The binder covers an exposed strand edge on a SprT-like domain-containing protein from Porphyromonas, along with a lysine- and arginine-rich stretch at one end and a pocket between helix and loop at the other.

Target sequence: MIITTDILAERFEEYNKLYFDDELPTPDFFLLKSYSKLGMFRFIEIPSRRKIKYVKILISCYYDWTEEQLRSVLVHEMIHYYVERNYFHNGQPQHGELFTNKMNELNEKYDLNITVVTDIDKFKVAKGSPILPRIAAFFTTLRY

The starting design is a 65-residue minibinder: QKLRIKQYPNKNDPKTALVRVIFDGRVYYYHKDLKTGELELISDEPATEEDMDDNLILYMYTYYY

Co-folded model of the target and the binder:
């Protein structure tokens, strides 16, 4: 599947109803031009107002996603949204107890495969993706 | 029109920052690469009274997967 922002919005609405009680406000969606990052969650915090704004979810467009793979990555970002919205924290690490507790709840209840870390080698590169950034991302992955 | 610019830290990415620009009744947020100085527009909205508060502290967070 070659993703678009419309596909992301449609899947977000579906997963929000299924897994998050339809409670998450619709964020802004973008396509991420990256081989080394599958997804990104970005927001602006206003600590004095106990408020987050301009929530953005980005998913890599360099991969040909299966439905299950896209669900896993998108729901991972939605767990971040859930945590930051409900617990109003700015602590490190980003995959701490609040994230992992929600992830484990969803995985157990709905038989999902949401993970904290995944192997990028499992993903099929999308046809027409740029070759030079693909080579650079490969060498970056080997360093770890 | 009065130009207001402030830079705020990205709490979990020291290589980047949030830049807020207020100009001509609008607020603009940029993602800034601190090494190159390059800016990417995040959002562009009408400014509210909250946006005009010079004492407002903002943080950006970027979580990578």
């Amino acid at each position: 599947m070659i993703i678009t922002t419309d596909i992301l919005a449609e899947r977000f609405e579906e997963y929000n109803k299924l897994y998050f009680d339809d409670e998450l406000p619709t964020p802004d969606f973008f396509l991420l031009k990256s081989y080394s990052k599958l997804g990104m969650f970005r927001f602006i915090e206003i600590p004095s107002r106990r408020k987050i704004k301009y929530v953005k979810i980005l998913i890599s467009c360099y991969y040909d996603w299966t439905e299950e793979q896209l669900r896993s990555v998108l729901v991972h970002e939605m767990i971040h949204y859930y945590v930051e919205r409900n617990y109003f924290h700015n602590g490190q690490p980003q995959h701490g107890e609040l994230f992992t507790n929600k992830m484990n709840e969803l995985n157990e209840k709905y038989d999902l495969n949401i993970t904290v870390v995944t192997d990028i080698d499992k993903f099929k590169v999308a046809k027409g993706s740029p070759i030079l950034p693909r080579i650079a991302a490969f060498f970056t992955t080997l360093r770890y | 029109q009065k130009l207001r610019i402030k830079q705020y830290p990205n709490k979990n990415d020291p290589k980047t920052a949030l830049v807020r620009v207020i100009f001509d009744g609008r607020v603009y947020y940029y993602h800034k690469d601190l090494k190159t100085g390059e800016l990417e527009l995040i959002s562009d909205e009408p400014a509210t009274e909250e946006d005009m508060d010079d004492n407002l502290i903002l943080y950006m967070y970027t979580y990578y997967y």

Binder strand 5, from Tyr59 to Tyr65, pairs with the target backbone between Leu38 and Glu45. All structures and binding outcomes here are computed, not measured. Each step edits the working design, the best one so far.

The first step is K11R+L18I+E45Q+I57T. Binder Leu18 rests on target Ile44, binder Glu45 hydrogen-bonds to target Tyr54, binder Ile57 grazes the surface, and binder Lys11 has no lasting contact. The variant's predicted affinity comes out about even with the start. Binder Ile18 and Gln45 lose the packing and the hydrogen bond respectively, while binder Glu50 and Asp51 gain salt bridges to target Lys53. These changes may cancel, and none of the edits is kept.

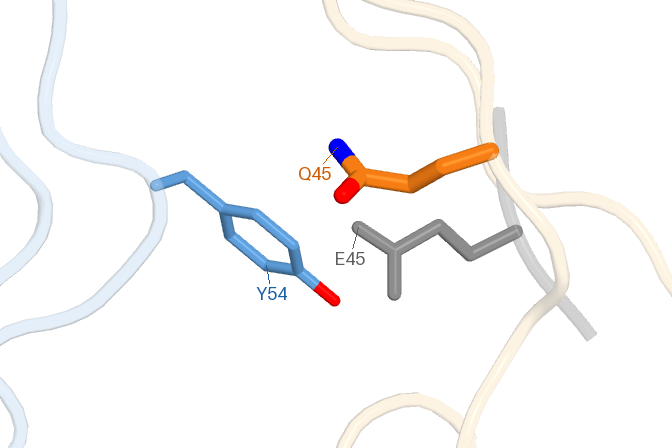
E45Q beside target Tyr54, with the old side chain gray, the new one orange and the target blue. In every panel, a dashed line is a polar contact in that particular model; the text follows the consensus of the predictions, so the two can differ.

Next is T62D, where binder Thr62 lies against target Met40. The computed call: better. Asp62 keeps that contact and adds packing and a salt bridge with target Arg42, which binder Met60 no longer touches. Matching the arginine's charge probably supplies the gain, and T62D joins the working design.

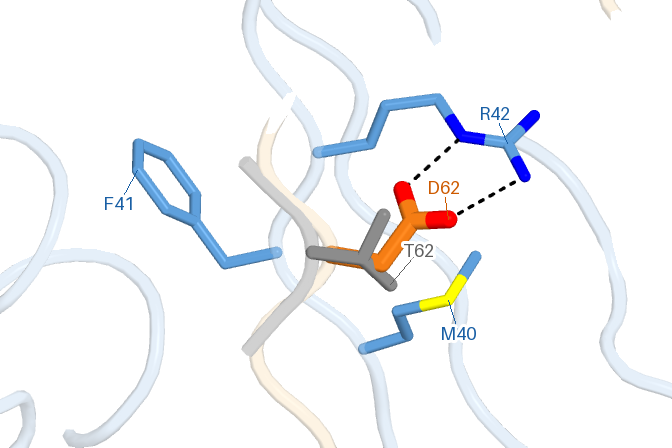
T62D with target Met40, Phe41 and Arg42.

D53E lengthens a binder loop acid that pairs with target Arg49. Modelled binding holds steady. Glu53 makes the same salt bridge, suggesting that either length will serve. Asp53 stays.

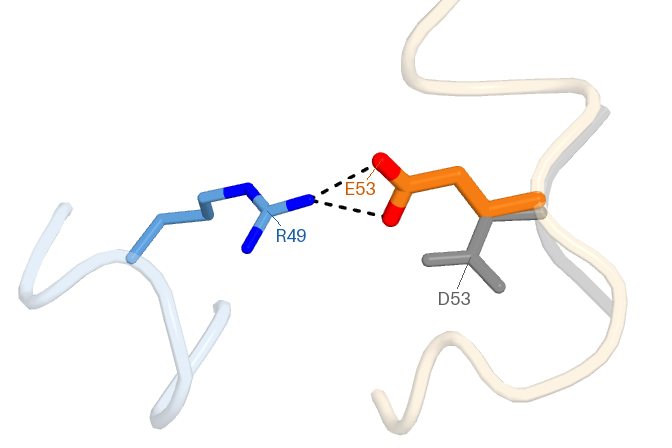
D53E near target Arg49, with the old binder laid onto the new pose.

L18S replaces the strand 2 leucine that covers target Ile44. With this edit, binding would probably be severely compromised. No reliable bound arrangement emerges, but a small polar serine plausibly removes hydrophobic support from the interface or the binder's own sheet. Leu18 stays.

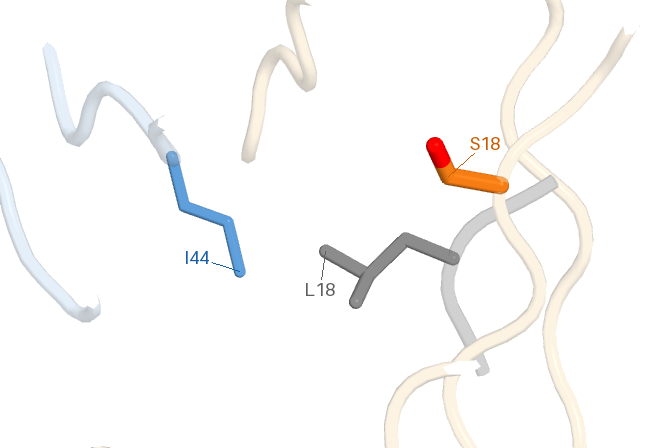
L18S beside target Ile44.

Y65H alters the binder's terminal tyrosine, which sits among target Val73, His76, Val117 and Thr118 and hydrogen-bonds to Thr115. In summary, the prediction is a neutral change. His65 retains the backbone bonds to target Leu38 and Gly39 and trades the Thr115 bonds for ones to target Glu77 and Thr118. The pocket seems to accept either polar ring. Tyr65 stays.

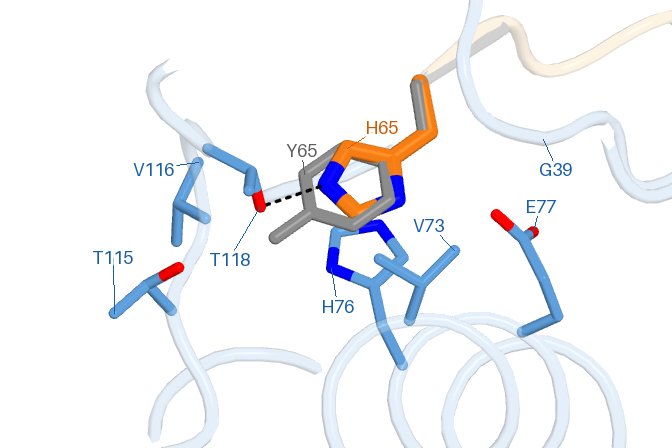
Y65H among target Gly39, Val73, His76, Glu77, Thr115 and Thr118.

E45D shortens binder Glu45, which by now salt-bridges to target Lys53 as well as touching and hydrogen-bonding to Tyr54. This one is annotated as probably a better binder. Asp45 keeps the hydrogen bond, and target Lys53 pairs instead with binder Glu50 and Asp51. Those bridges appeared without benefit in the first step, so the advantage may lie in having them while keeping the Tyr54 bond. E45D is carried forward.

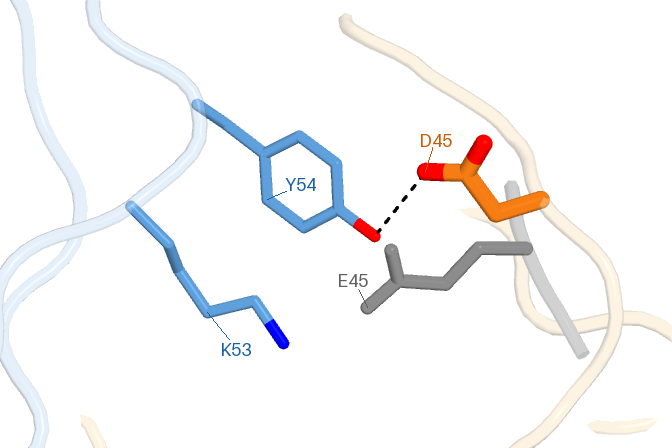
E45D with target Lys53 and Tyr54.

Y63D replaces a binder ring that contacts target Phe41, Phe43, His80 and Gln94 and hydrogen-bonds to Glu84 and His89. Set against the working design, predicted affinity comes out far behind. The variant cannot be placed with confidence. Aspartate likely leaves this aromatic site unfilled and brings a like charge near target Glu84. Tyr63 stays.

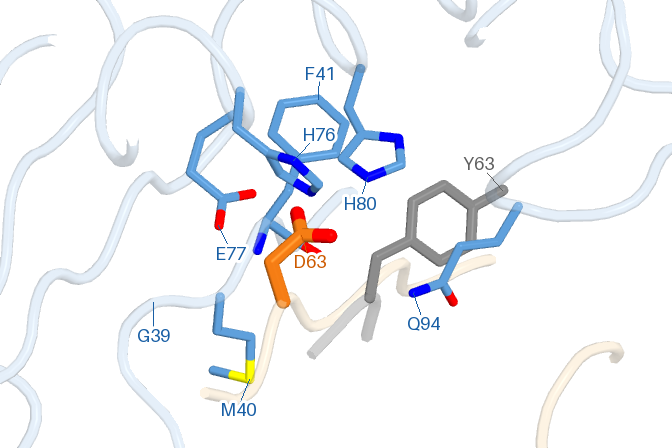
Y63D laid onto the earlier design's pose, near target Phe41, His76, Glu77, His80 and Gln94.

Y59R changes binder Tyr59, which leans on target Pro47 and pairs with the backbone of target Glu45. The predicted call: worse. Arg59 keeps both interactions and adds a salt bridge to that glutamate, so the contacts do not explain the decline. The edit is set aside.

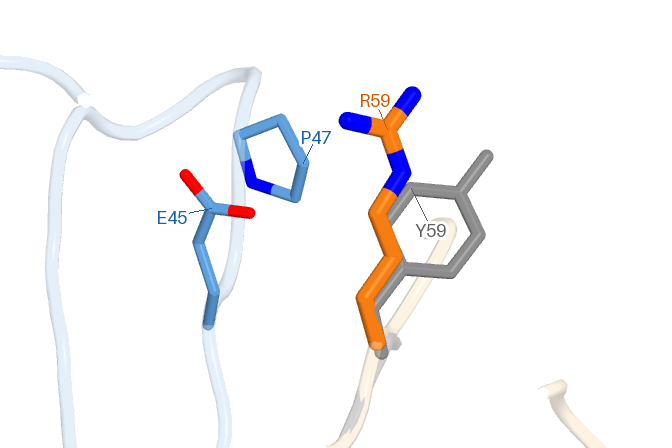
Y59R with target Glu45 and Pro47.

E50N+L56R+I57E+Y61P spans the binder loop and strand 5. Binder Glu50 pairs with target Arg49, Lys51 and Lys53, binder Leu56 touches target Ile46 and Arg49, and binder Ile57 is peripheral. Binder Tyr61 bonds to the backbone of target Phe43 and lies against that residue. Binding drops sharply, per the model, and no dependable pose results. Proline cannot donate a backbone hydrogen bond and may break the strand pairing, though the lost acid and altered loop could also contribute. All four edits are discarded.

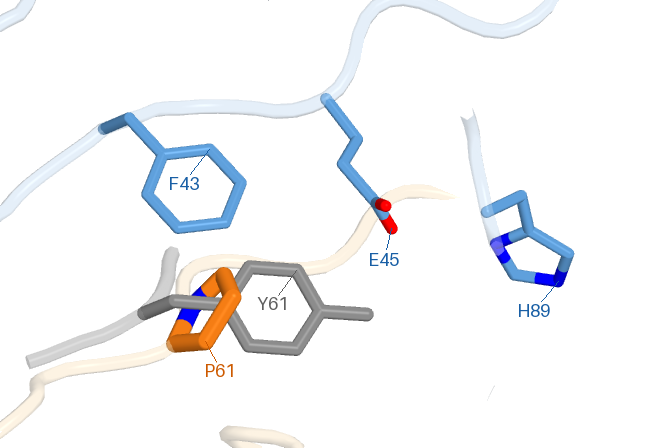
Y61P with target Phe43, Glu45 and His89.

I42L+S43A+Y59R+Y64E involves strands 4 and 5, where binder Ile42, Ser43 and Tyr59 touch target Lys56, Tyr54 and Pro47 respectively, and binder Tyr64 touches target Lys37 and Met40. With these edits, binding would probably be greatly improved. Glu64 adds a salt bridge to target Lys37, and Leu42 reaches target Arg42 and makes a backbone hydrogen bond to Lys56. Ala43 and Arg59 keep their predecessors' contacts. Elsewhere, binder Tyr29 engages target Lys53 and binder Glu40 pairs with target Arg42. Fuller use of these basic residues is a plausible cause, but no single edit can be credited, and Y59R alone was unfavorable. All four enter the working design.

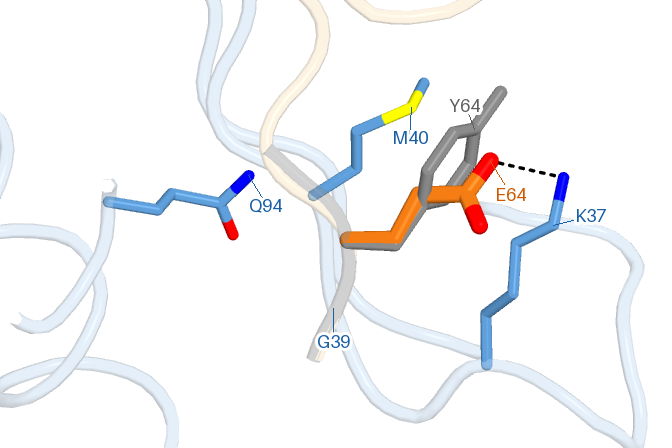
Y64E with target Lys37, Gly39, Met40 and Gln94.

Y61I replaces binder Tyr61, which lies on target Phe43 and hydrogen-bonds to target Glu45 and His89. The prediction amounts to a setback. Ile61 preserves the backbone pairing but loses both side-chain hydrogen bonds and all contact with His89, while binder Arg59 slips off target Pro47. Tyrosine's reach and hydroxyl appear to matter, and it stays.

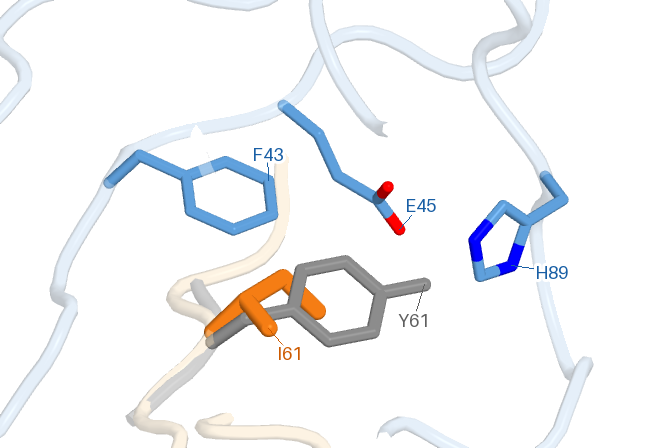
Y61I beside target Phe43, Glu45 and His89.

M60L edits binder Met60, which again rests on target Arg42. This is marked as probably a neutral change. Leu60 makes the same contact, although binder His31 and Glu40 lose theirs with the arginine. Either hydrophobic side chain seems adequate. Met60 stays.

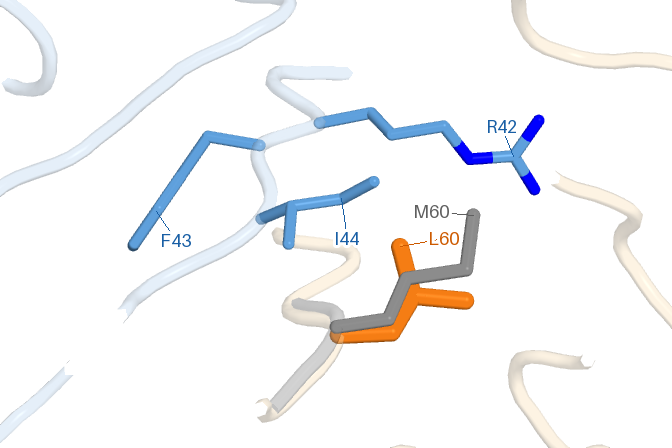
M60L with target Arg42, Phe43 and Ile44.

D62V removes the binder acid that touches target Met40 and pairs with Arg42. Computed affinity falls far behind the working design's. Val62 still touches Arg42, but the salt bridge and Met40 contact are gone, as are binder Tyr29's hydrogen bond and binder His31's packing. Together with T62D, this suggests that the position needs negative charge. Asp62 stays.

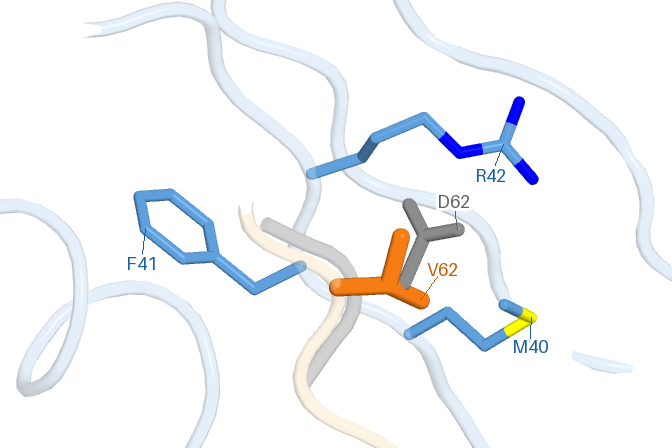
D62V beside target Met40, Phe41 and Arg42.

Y29E changes the strand 3 tyrosine that spans target Ile44, Lys53 and Tyr54 and hydrogen-bonds to the lysine. The modelled call: much worse. Glu29 touches only Tyr54, and binder Asp45 loses its hold on that residue. Even beside a lysine, an acid apparently cannot replace the ring's broad packing surface. Tyr29 stays.

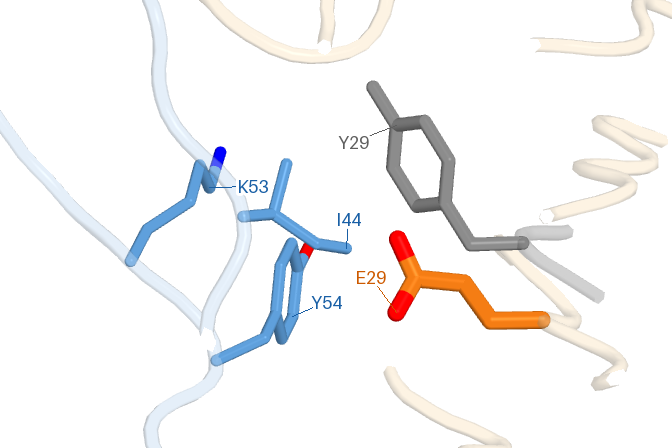
Y29E with target Ile44, Lys53 and Tyr54.

D51E extends binder Asp51, a loop residue paired with target Lys53. Predicted binding drops steeply. Glu51 keeps the salt bridge, but binder Tyr29 loses contact with that lysine and binder Glu40 parts from target Arg42. The longer acid may draw Lys53 away from Tyr29. Asp51 stays.

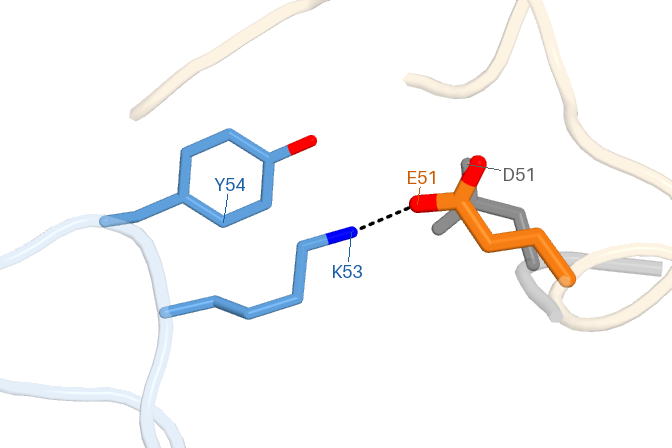
D51E near target Lys53 and Tyr54.

L42K+M60V+D62S+Y63F alters three binder residues that touch target Arg42, and removes the binder Tyr63 hydroxyl that bonds to target Glu84. In summary, a large setback is predicted. There is no trustworthy pose to inspect. Losing an acid and adding a lysine beside Arg42 is probably unfavorable, but the edits' effects cannot be separated. None is kept.

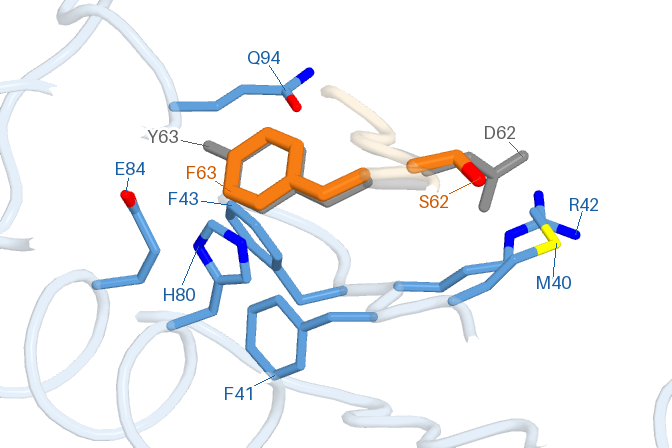
Y63F and D62S with target Met40, Phe41, Arg42, Phe43, His80 and Glu84.

The best design overall carries I42L+S43A+E45D+Y59R+T62D+Y64E and is predicted to bind far better than the start, with a confidently modelled interface: QKLRIKQYPNKNDPKTALVRVIFDGRVYYYHKDLKTGELELLADDPATEEDMDDNLILRMYDYEY

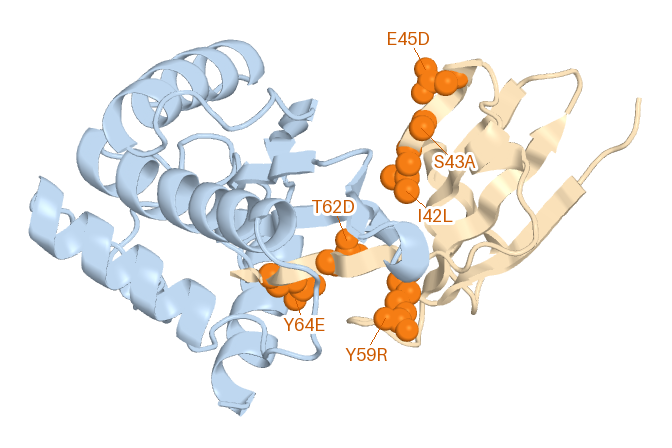
The final complex, with the target pale blue, the binder pale orange and side chains that differ from the start as orange spheres.

The predictions favor a binder strand that pairs along target Leu38 to Glu45, with aromatic rings on one face and acids on the other. Tyrosines suit binder positions 61 and 63, and position 65 accepts tyrosine or histidine. Binder Asp62 against target Arg42 is the best-supported charge pair, while Glu64 against target Lys37 was tested only in combination. Off that strand, the models prefer binder Leu18 and Tyr29 covering target Ile44, and short aspartates at binder positions 45 and 51 facing target Tyr54 and Lys53. Binder positions 53 and 60 tolerate conservative swaps. The changes to avoid are small or acidic replacements for the packing residues at 18, 29 and 63, loss of the charge at 62, a longer acid at 51, and isoleucine or, probably, proline at 61.